Designing an antibody Fv against a DUF1416 domain-containing protein

One arginine stands out on the target, a DUF1416 domain-containing protein from Actinomycetes: it rises from a strand to meet acidic and tyrosine side chains of the starting antibody. All structures and outcomes here are computed rather than measured, so treat them as plausible estimates.

Target sequence: MITGRVVDSSGATVGGAFVRLLDSSDEFTAEVVASATGDFRFFAAPGAWKVRALSSAGNGDAVVTPSGAGLHEVDIKVA

Starting design: VH: QVQLQQSGAELVKPGASVKLSCKASGYTFTRYDMYWVKQRPGQGLEWIGEIYPGYDQTNFNEKFKSKATLTVDKSSSTAYMQLSSLTSEDSAVYYCTRGYRRGYWGQGTLVTVSA VL: DIQMTQSPASLSVSVGETVTITCRASENLFDFIAWYQQKQGKSPQLLVYAASNLADGVPSRFSGSGSGTQYSLKINSLQSEDFGSYYCQHSVYIPYTFGGGTKLEIK

In silico complex, binder last:
């Protein structure tokens, strides 16, 4: 499971962002809306994924490479 | 089916501004980022920045942050890039390209900055 | 920012030869890399995405390979229509920088 928070350049959480899960071809396979506290999560197979946040505070990307079961945390800084 | 149709060539003087357009069709305009790319004559490609039409959110390569302004008109599915305070270094072909599945490019708009 | 170093900058070759173009990145790209062909006076055209997947309609003489920080585009049995410039681009995080390009000319 991939989980994390959307944060701004000051480190404050950004709620309500669209958060996309993309494979290496940049094809998005899932989209969720982050909670009021900026929390998001995805269920994803092992491999390389890009998490992209799209928000009024800006956009941000992070790559995460879950190797197996368990929590894989990634915070996304938007600016 | 996806098409990005860009505005025609511009000949402008130093210090002026120019606004380039990119009309999108064949997909849901508000769901995909639009990227802009610069190519000076005989040189490589530079990623300028992006706009997400769903929120009108922009991000820039720091090199272009004070040069370019990106906007959209959702009703016409058109993205715009305004270039300000033009110099000869801004003479280039400018492309729009859709984010995700990086195979969709406009035909390019030539901007020539000449005294 | 991720720096993309592409080599060679230019290459003069004959039809039928095999060429390899290399792109080195300052950080792991995790296969988030694409290759483009740009013919004189035209917009770039996607050749390869996700490091090794051929875009629709691209001839099988093109192939992409690599991992981590080093990726390559190979053209087997070069054809006359393959002349032009070639670019790599990453999509890990913004800015999505390009390699410096490779100009492929007929000998």
């Amino acid at each position: 499971m991939i989980t994390g928070r959307v944060v701004d350049s000051s480190g404050a959480t950004v709620g309500g962002a669209f958060v996309r899960l993309l494979d290496s071809s940049d094809e998005f396979t899932a989209e969720v809306v982050a909670s009021a506290t900026g929390d998001f999560r995805f269920f994803a197979a092992p491999g390389a994924w890009k998490v992209r946040a799209l928000s009024s505070a800006g956009n941000g990307d992070a790559v995460v490479t879950p190797s197996g079961a368990g929590l894989h945390e990634v915070d996304i800084k938007v600016a | 089916q996806v098409q990005l149709q860009q505005s025609g060539a511009e000949l402008v003087k130093p210090g002026a501004s120019v606004k380039l357009s990119c009309k999108a069709s064949g997909y849901t305009f508000t769901r995909y980022d639009m990227y802009w790319v610069k190519q000076r004559p005989g040189q490589g490609l530079e990623w300028i920045g992006e706009i997400y039409p769903g929120y009108d959110q922009t991000n820039f390569n720091e090199k272009f942050k004070s040069k370019a302004t990106l906007t959209v008109d959702k009703s016409s599915s058109t993205a715009y890039m305004q270039l300000s305070s033009l110099t000869s270094e801004d003479s280039a072909v400018y492309y729009c390209t859709r984010g995700y599945r990086r195979g969709y490019w406009g035909q390019g708009t030539l901007v020539t900055v000449s005294a | 920012d991720i720096q993309m170093t592409q080599s060679p900058a230019s290459l003069s070759v004959s039809v039928g030869e095999t060429v390899t173009i290399t792109c080195r990145a300052s950080e792991n790209l995790f296969d988030f890399i694409a290759w483009y062909q740009q013919k004189q006076g035209k917009s770039p055209q996607l050749l390869v995405y996700a490091a090794s997947n051929l875009a629709d309609g691209v001839p099988s003489r093109f192939s992409g390979s690599g991992s981590g920080t080093q990726y390559s585009l190979k053209i087997n049995s070069l054809q006359s229509e393959d002349f032009g410039s070639y670019y790599c681009q990453h999509s890990v995080y913004i800015p999505y920088t390009f390699g410096g390009g490779t100009k492929l000319e007929i000998k």

That arginine is target R52. Antibody residues are marked heavy or light and numbered sequentially along each chain. Each variant is compared with the baseline, the best design so far.

1. Problem: In CDR-H2, heavy Y55 rests on target F18, L54 and S55, while heavy Q57 hydrogen-bonds to the target S56 backbone. What does heavy Y55F + Q57S do? Solution: The modelled interaction gets stronger, and this becomes the baseline. Heavy F55 adds contact with target S56, and heavy S57 hydrogen-bonds to target N59 and the S55 backbone. The shorter side chain may fit this loop better, though neither mutation is tested alone.

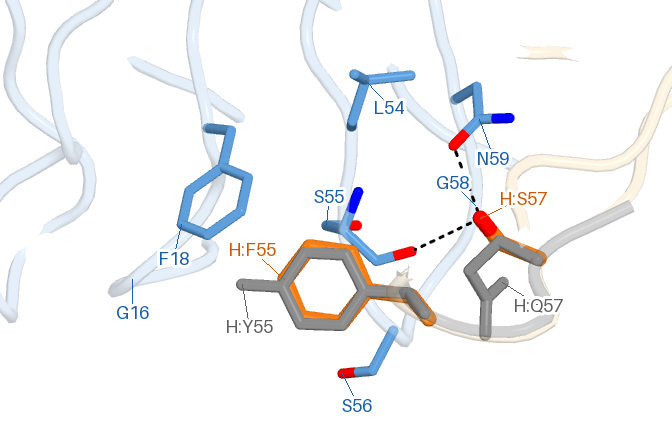
Heavy Y55F + Q57S near target F18, L54, S55 and N59, with old side chains gray, new ones orange and target residues blue. The close-ups each come from a single predicted structure, whose polar contacts are dashed; the text goes by what most predictions agree on, which may be fewer bonds.

2. Problem: Light F30 touches target A48, V63 and T65, and light S91 hydrogen-bonds to target D26 and K50. How does light F30G + S91R fare? Solution: It is predicted to diminish binding greatly. Glycine makes no steady contact, and light R91 forms a salt bridge with target D26 but lies near target K50. Lost packing and charge repulsion may both contribute.

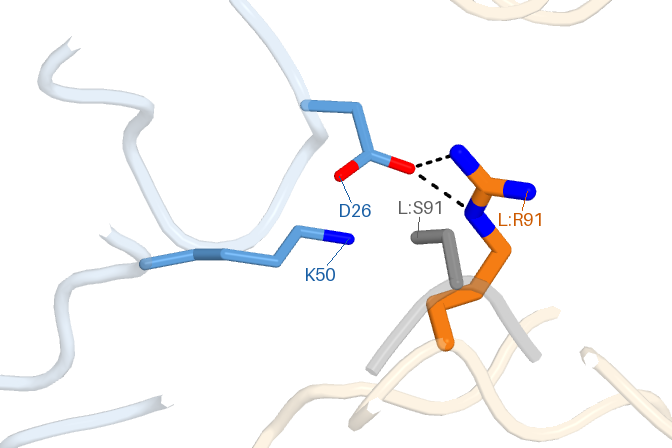
Light S91R with target D26 and K50.

3. Problem: Light F32 lies against target D23, S24, A48, W49, K50 and V63, while light Y96 hydrogen-bonds to target K50, R52 and D61. What follows from light F32P + Y96D? Solution: The calculation strongly disfavors it. No reliable bound arrangement emerges, plausibly because well-connected rings vanish from both CDR-L1 and CDR-L3.

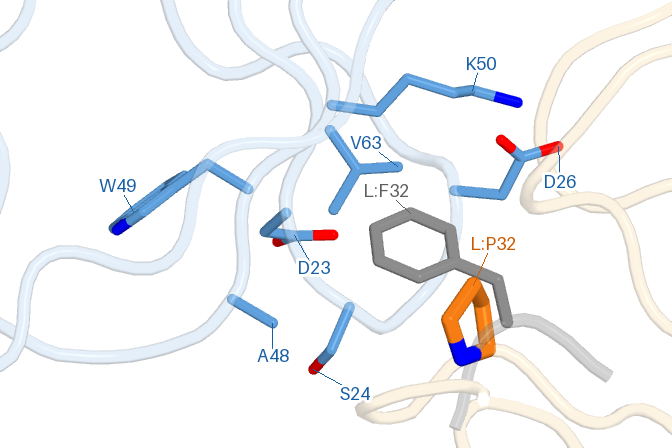
Light F32P with target D23, S24, W49 and K50.

4. Problem: Heavy R31 forms a salt bridge with target E31 but sits near positive target R20, and light V92 touches target V63. What about heavy R31E + light V92Q? Solution: The pair is expected to reduce affinity. The new glutamate pairs with target R20 but approaches target E31, apparently trading one repulsion for another. Light Q92 still touches target V63, while light F32 loses target A48.

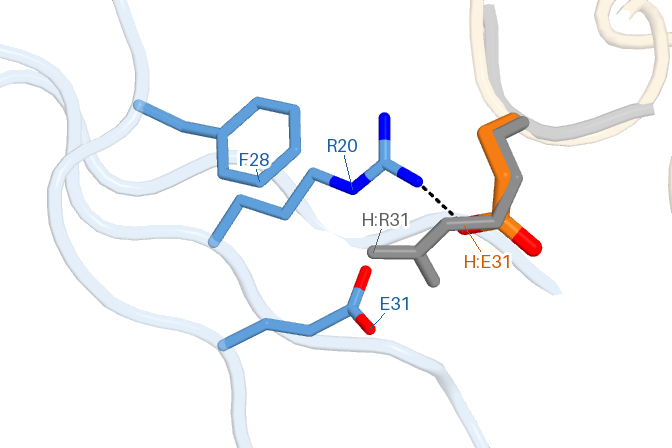
Heavy R31E with target R20, F28 and E31.

5. Problem: Light F30 covers target A48, V63 and T65, and light S91 bonds to target D26 and K50. How does light F30D + S91N compare? Solution: It is computed to be unfavorable. Light N91 adds a hydrogen bond to the target S24 backbone, but light D30 retains only target A48. A carboxylate probably suits this largely nonpolar patch poorly.

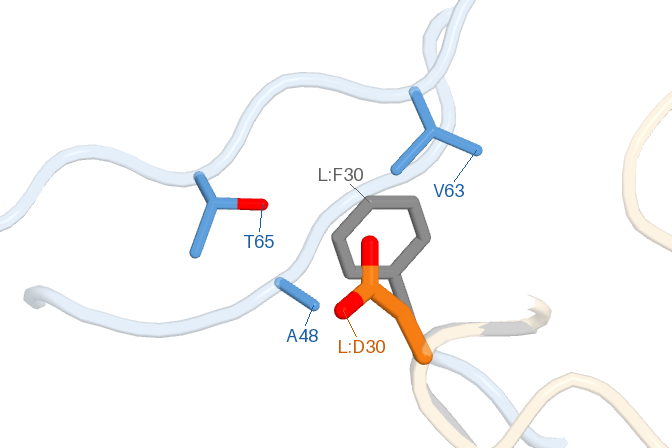
Light F30D with target A48, V63 and T65.

6. Problem: Heavy S57 bonds to target S55 and N59. In CDR-H3, heavy Y100 hydrogen-bonds to target R20 and nestles against target L22, F28 and R52. What does heavy S57N + Y100G do? Solution: The modelled interaction gets weaker. Heavy N57 keeps serine's hydrogen bonds, but heavy G100 only grazes target S25 and D26, making the missing ring the likelier cause.

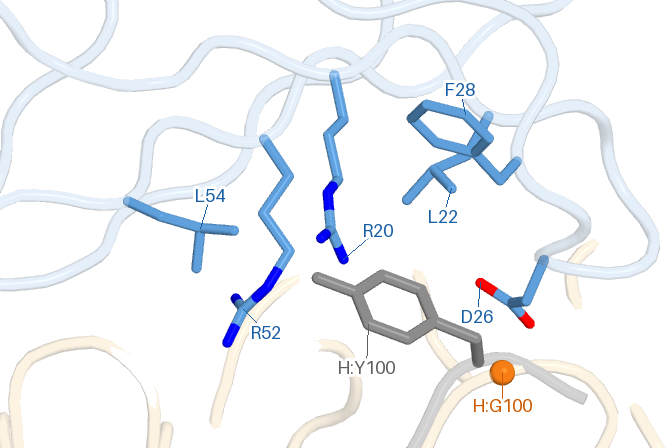
Heavy Y100G with target R20, L22, F28 and R52.

7. Problem: Heavy Y100 bonds to target R20 and contacts target L22, F28 and R52. What happens with heavy Y100F, which removes just the hydroxyl? Solution: Affinity is expected to fall. Heavy F100 loses those partners and rests on target D26 instead, suggesting that the hydroxyl holds the ring in place.

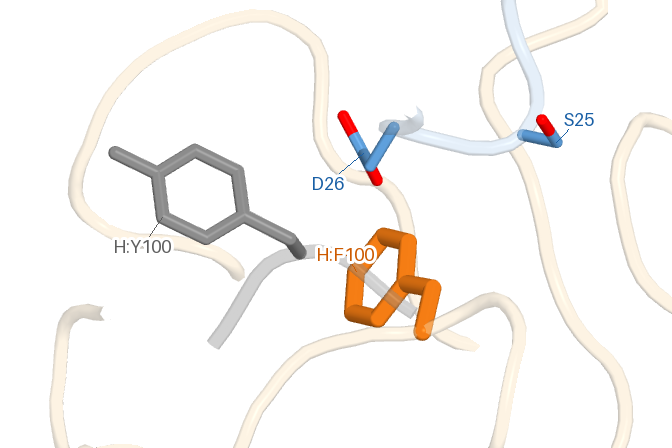
Heavy Y100F near target S25 and D26, with the old binder laid onto the new pose.

8. Problem: Heavy S57 touches target G58 and bonds to target S55 and N59. How does heavy S57Y fare? Solution: It is computed to be highly unfavorable. Tyrosine bonds to the target backbone at S55 and A57 but gives up target N59, and light F30 and V92 lose contacts farther away. Its bulk may shift the whole antibody.

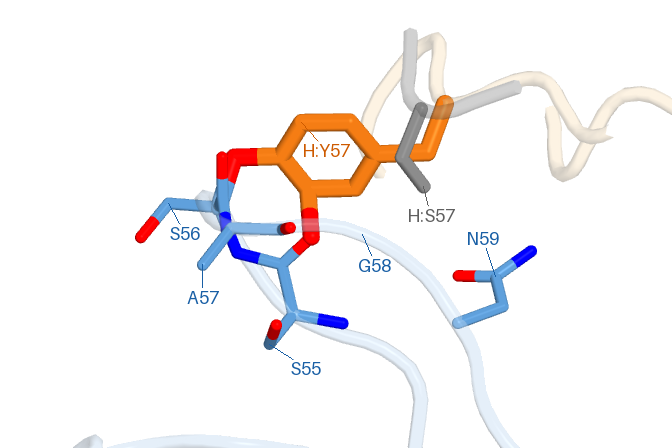
Heavy S57Y with target S55 through N59.

9. Problem: Heavy Y32 brushes target F28, and heavy N59 hydrogen-bonds to the backbone of target N59. What follows from heavy Y32L + N59W? Solution: Predicted binding is about the same, and the baseline stays. Both new side chains only skim the target. Heavy E50 gains a bond to target N59 and light Y93 meets target D61, perhaps offsetting the lost hydrogen bond.

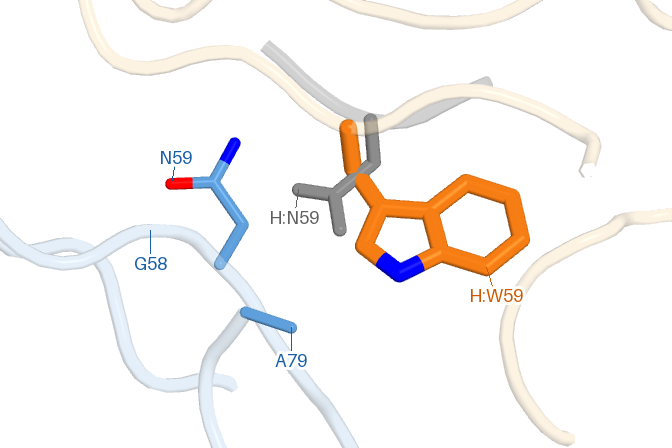
Heavy N59W with target G58, N59 and A79.

10. Problem: Heavy Y52 lies on target F18 and L54, while light S91 bonds to target D26 and K50. What about heavy Y52D + light S91T? Solution: The modelled interaction gets much weaker. The antibody cannot be placed with confidence, so contacts offer no explanation. Putting a charge against a hydrophobic patch is one possible cause.

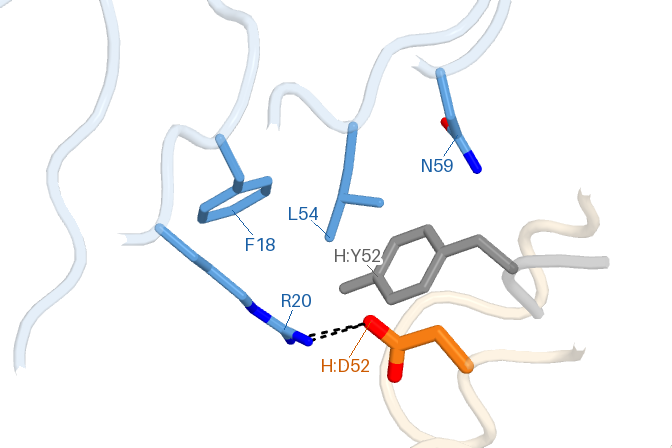
Heavy Y52D with target F18, R20 and L54.

11. Problem: Heavy S57 bonds to target S55 and N59, and light F32 spans the target from D23 and S24 to W49 and V63. How does heavy S57T + light F32T compare? Solution: The calculation disfavors it. Heavy T57 loses the bond to target S55, and light T32 scarcely reaches target S24 and D26. Threonine seems too small to replace the ring.

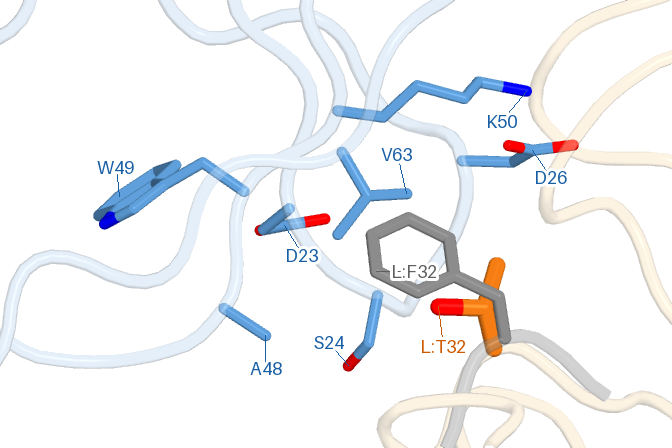
Light F32T with target S24, D26, W49 and K50.

12. Problem: Heavy Y100 engages target R20, L22, F28 and R52, and light V92 touches target V63. What does heavy Y100G + light V92I do? Solution: It is predicted to diminish binding. Heavy G100 makes a backbone hydrogen bond with target D26, light I92 keeps target V63, and heavy R31 loses target R20 and E31. New CDR-H1 contacts apparently cannot make up for these losses and the absent tyrosine.

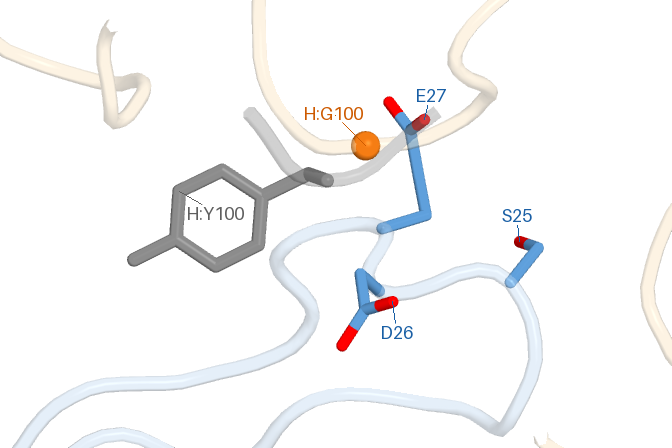
Heavy Y100G near target S25, D26 and E27, with the old binder laid onto the new pose.

13. Problem: Heavy Y32 grazes target F28, and light A50 in CDR-L2 sits against target S24 and S25. What happens with heavy Y32L + light A50N? Solution: The change is computed to be unfavorable. Heavy L32 has no steady contact, while light N50 keeps its packing and adds a hydrogen bond to target S24. These contacts do not readily explain the result.

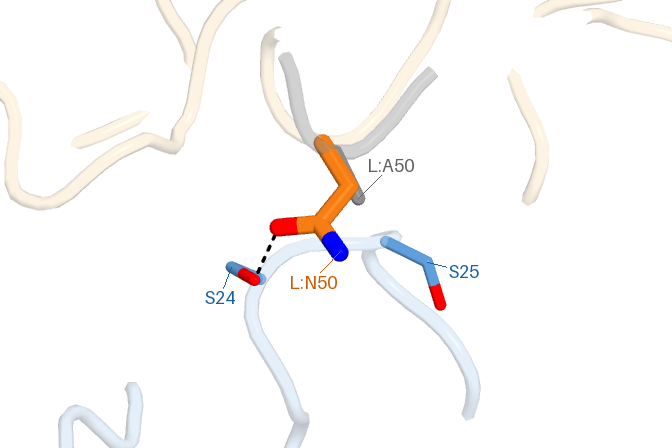
Light A50N with target S24 and S25.

14. Problem: Heavy D33 in CDR-H1 forms a salt bridge with target R52, and light V92 in CDR-L3 touches target V63. How does heavy D33E + light V92W fare? Solution: It is expected to enhance affinity and becomes the baseline. Heavy E33 pairs with both target R20 and R52 and touches target L54, while light W92 covers target A48, W49, V63 and T65. Longer reach and broader packing may both help.

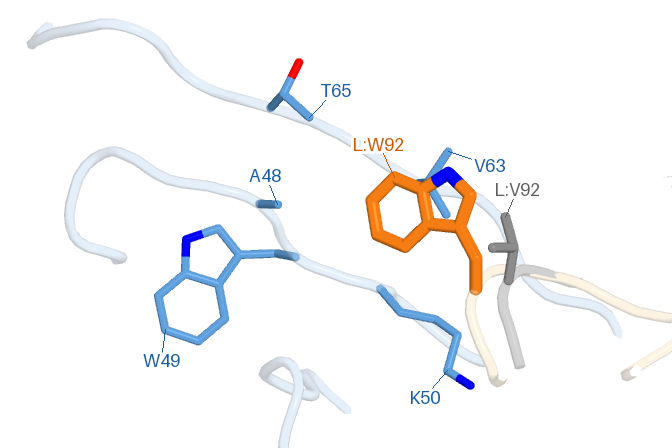
Light V92W with target A48, W49, V63 and T65.

15. Problem: Heavy S57 bonds to target S55 and N59, while heavy Y100 bonds to target R20 and now touches target L22, D26 and F28. What does heavy S57N + Y100G do on this baseline? Solution: Predicted binding drops sharply. Heavy N57 loses the bonds to target N59, heavy G100 hardly meets the target, and heavy E33 loses target R20 and L54. The penalty exceeds that in variant 6, perhaps because the tyrosine also supports the new salt bridge.

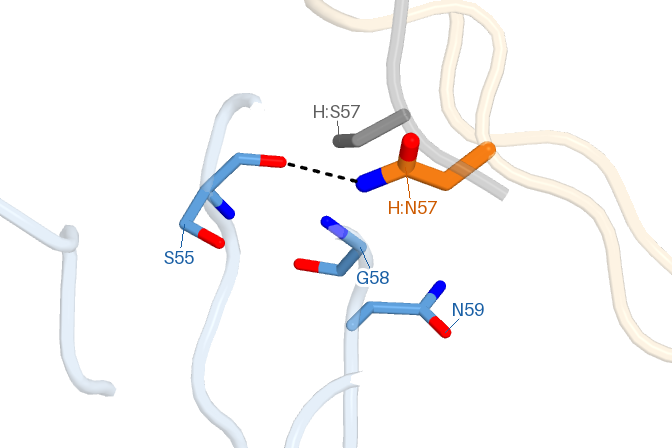
Heavy S57N with target S55, G58 and N59.

16. Problem: Heavy S57 contacts target S55, G58 and N59, while light S91 touches target D26 and bonds to target K50. What about heavy S57G + light S91D? Solution: This variant is strongly disfavored by the calculation. Heavy G57 keeps only its backbone bond to target N59, and light D91 sits near the like-charged target D26. Lost hydrogen bonds and repulsion are both plausible causes.

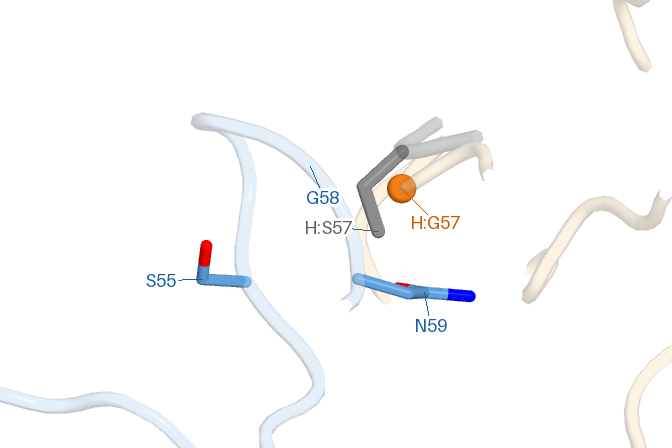
Heavy S57G with target S55, G58 and N59.

17. Problem: Light F30 touches target A48 and T65, and light F32 lies against target D23, S24, A48, W49 and K50. What follows from light F30L + F32G? Solution: It is expected to reduce affinity greatly. Light L30 keeps only target A48, and light G32 just brushes target S24. Light W92 picks up target S24 and K50, but seemingly cannot replace the lost rings.

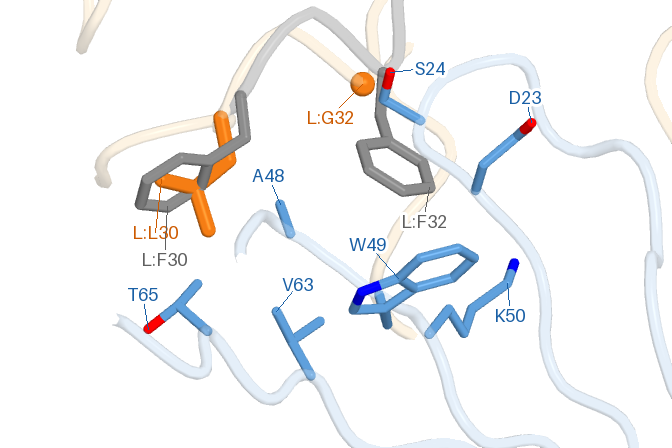
Light F30L + F32G with target S24, A48, K50 and T65.

18. Problem: Light I94 in CDR-L3 touches target D61 and bonds to it through its own backbone. How does light I94L compare? Solution: It is predicted to boost binding and becomes the baseline. Leucine keeps those contacts and adds target G60, probably because its different branching fits the strand more closely.

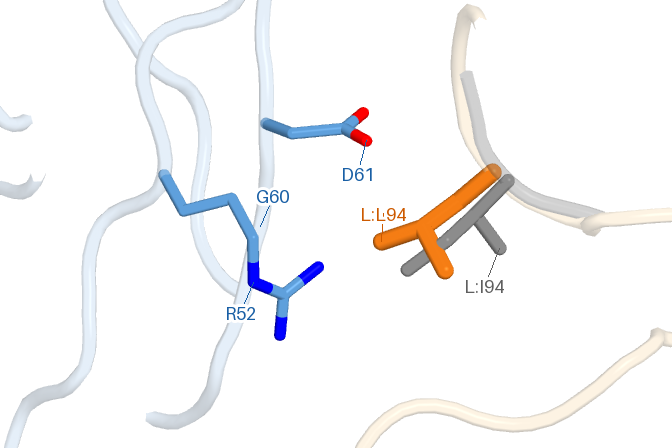
Light I94L with target R52, G60 and D61.

The best design is variant 18, carrying heavy D33E + Y55F + Q57S and light V92W + I94L. Its interface is modelled with confidence, and its predicted binding is far stronger than the starting design's.

Final design: VH: QVQLQQSGAELVKPGASVKLSCKASGYTFTRYEMYWVKQRPGQGLEWIGEIYPGFDSTNFNEKFKSKATLTVDKSSSTAYMQLSSLTSEDSAVYYCTRGYRRGYWGQGTLVTVSA VL: DIQMTQSPASLSVSVGETVTITCRASENLFDFIAWYQQKQGKSPQLLVYAASNLADGVPSRFSGSGSGTQYSLKINSLQSEDFGSYYCQHSWYLPYTFGGGTKLEIK

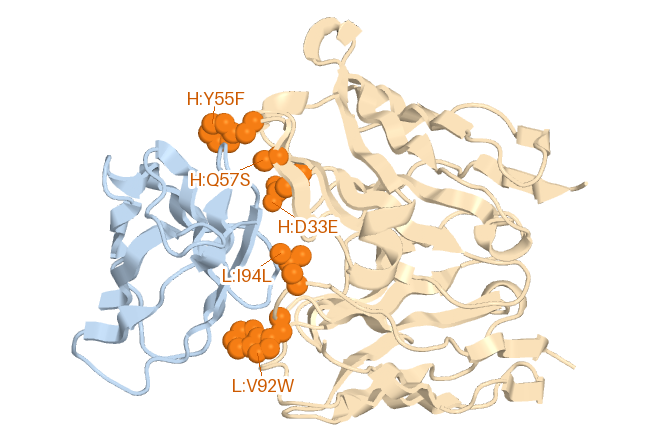
The whole final complex, with the target pale blue, the binder pale orange and side chains that differ from the start as orange spheres.

For this target, the predictions favor acidic residues facing target R20 and R52, as heavy E33 and E50 provide, together with heavy Y100 and its hydroxyl. They also favor aromatic cover on the hydrophobic patches: heavy Y52 and F55 over target F18 and L54, and light F30, F32 and W92 around target A48, W49 and V63. Small, polar serine is preferred at heavy 57, and leucine at light 94. Only heavy 57, heavy 100 and light 94 are mutated alone, so the other preferences are less certain.

The calculations argue against stripping those rings, putting a bulky residue at heavy 57, or placing either charge at light 91, which sits near both target D26 and K50.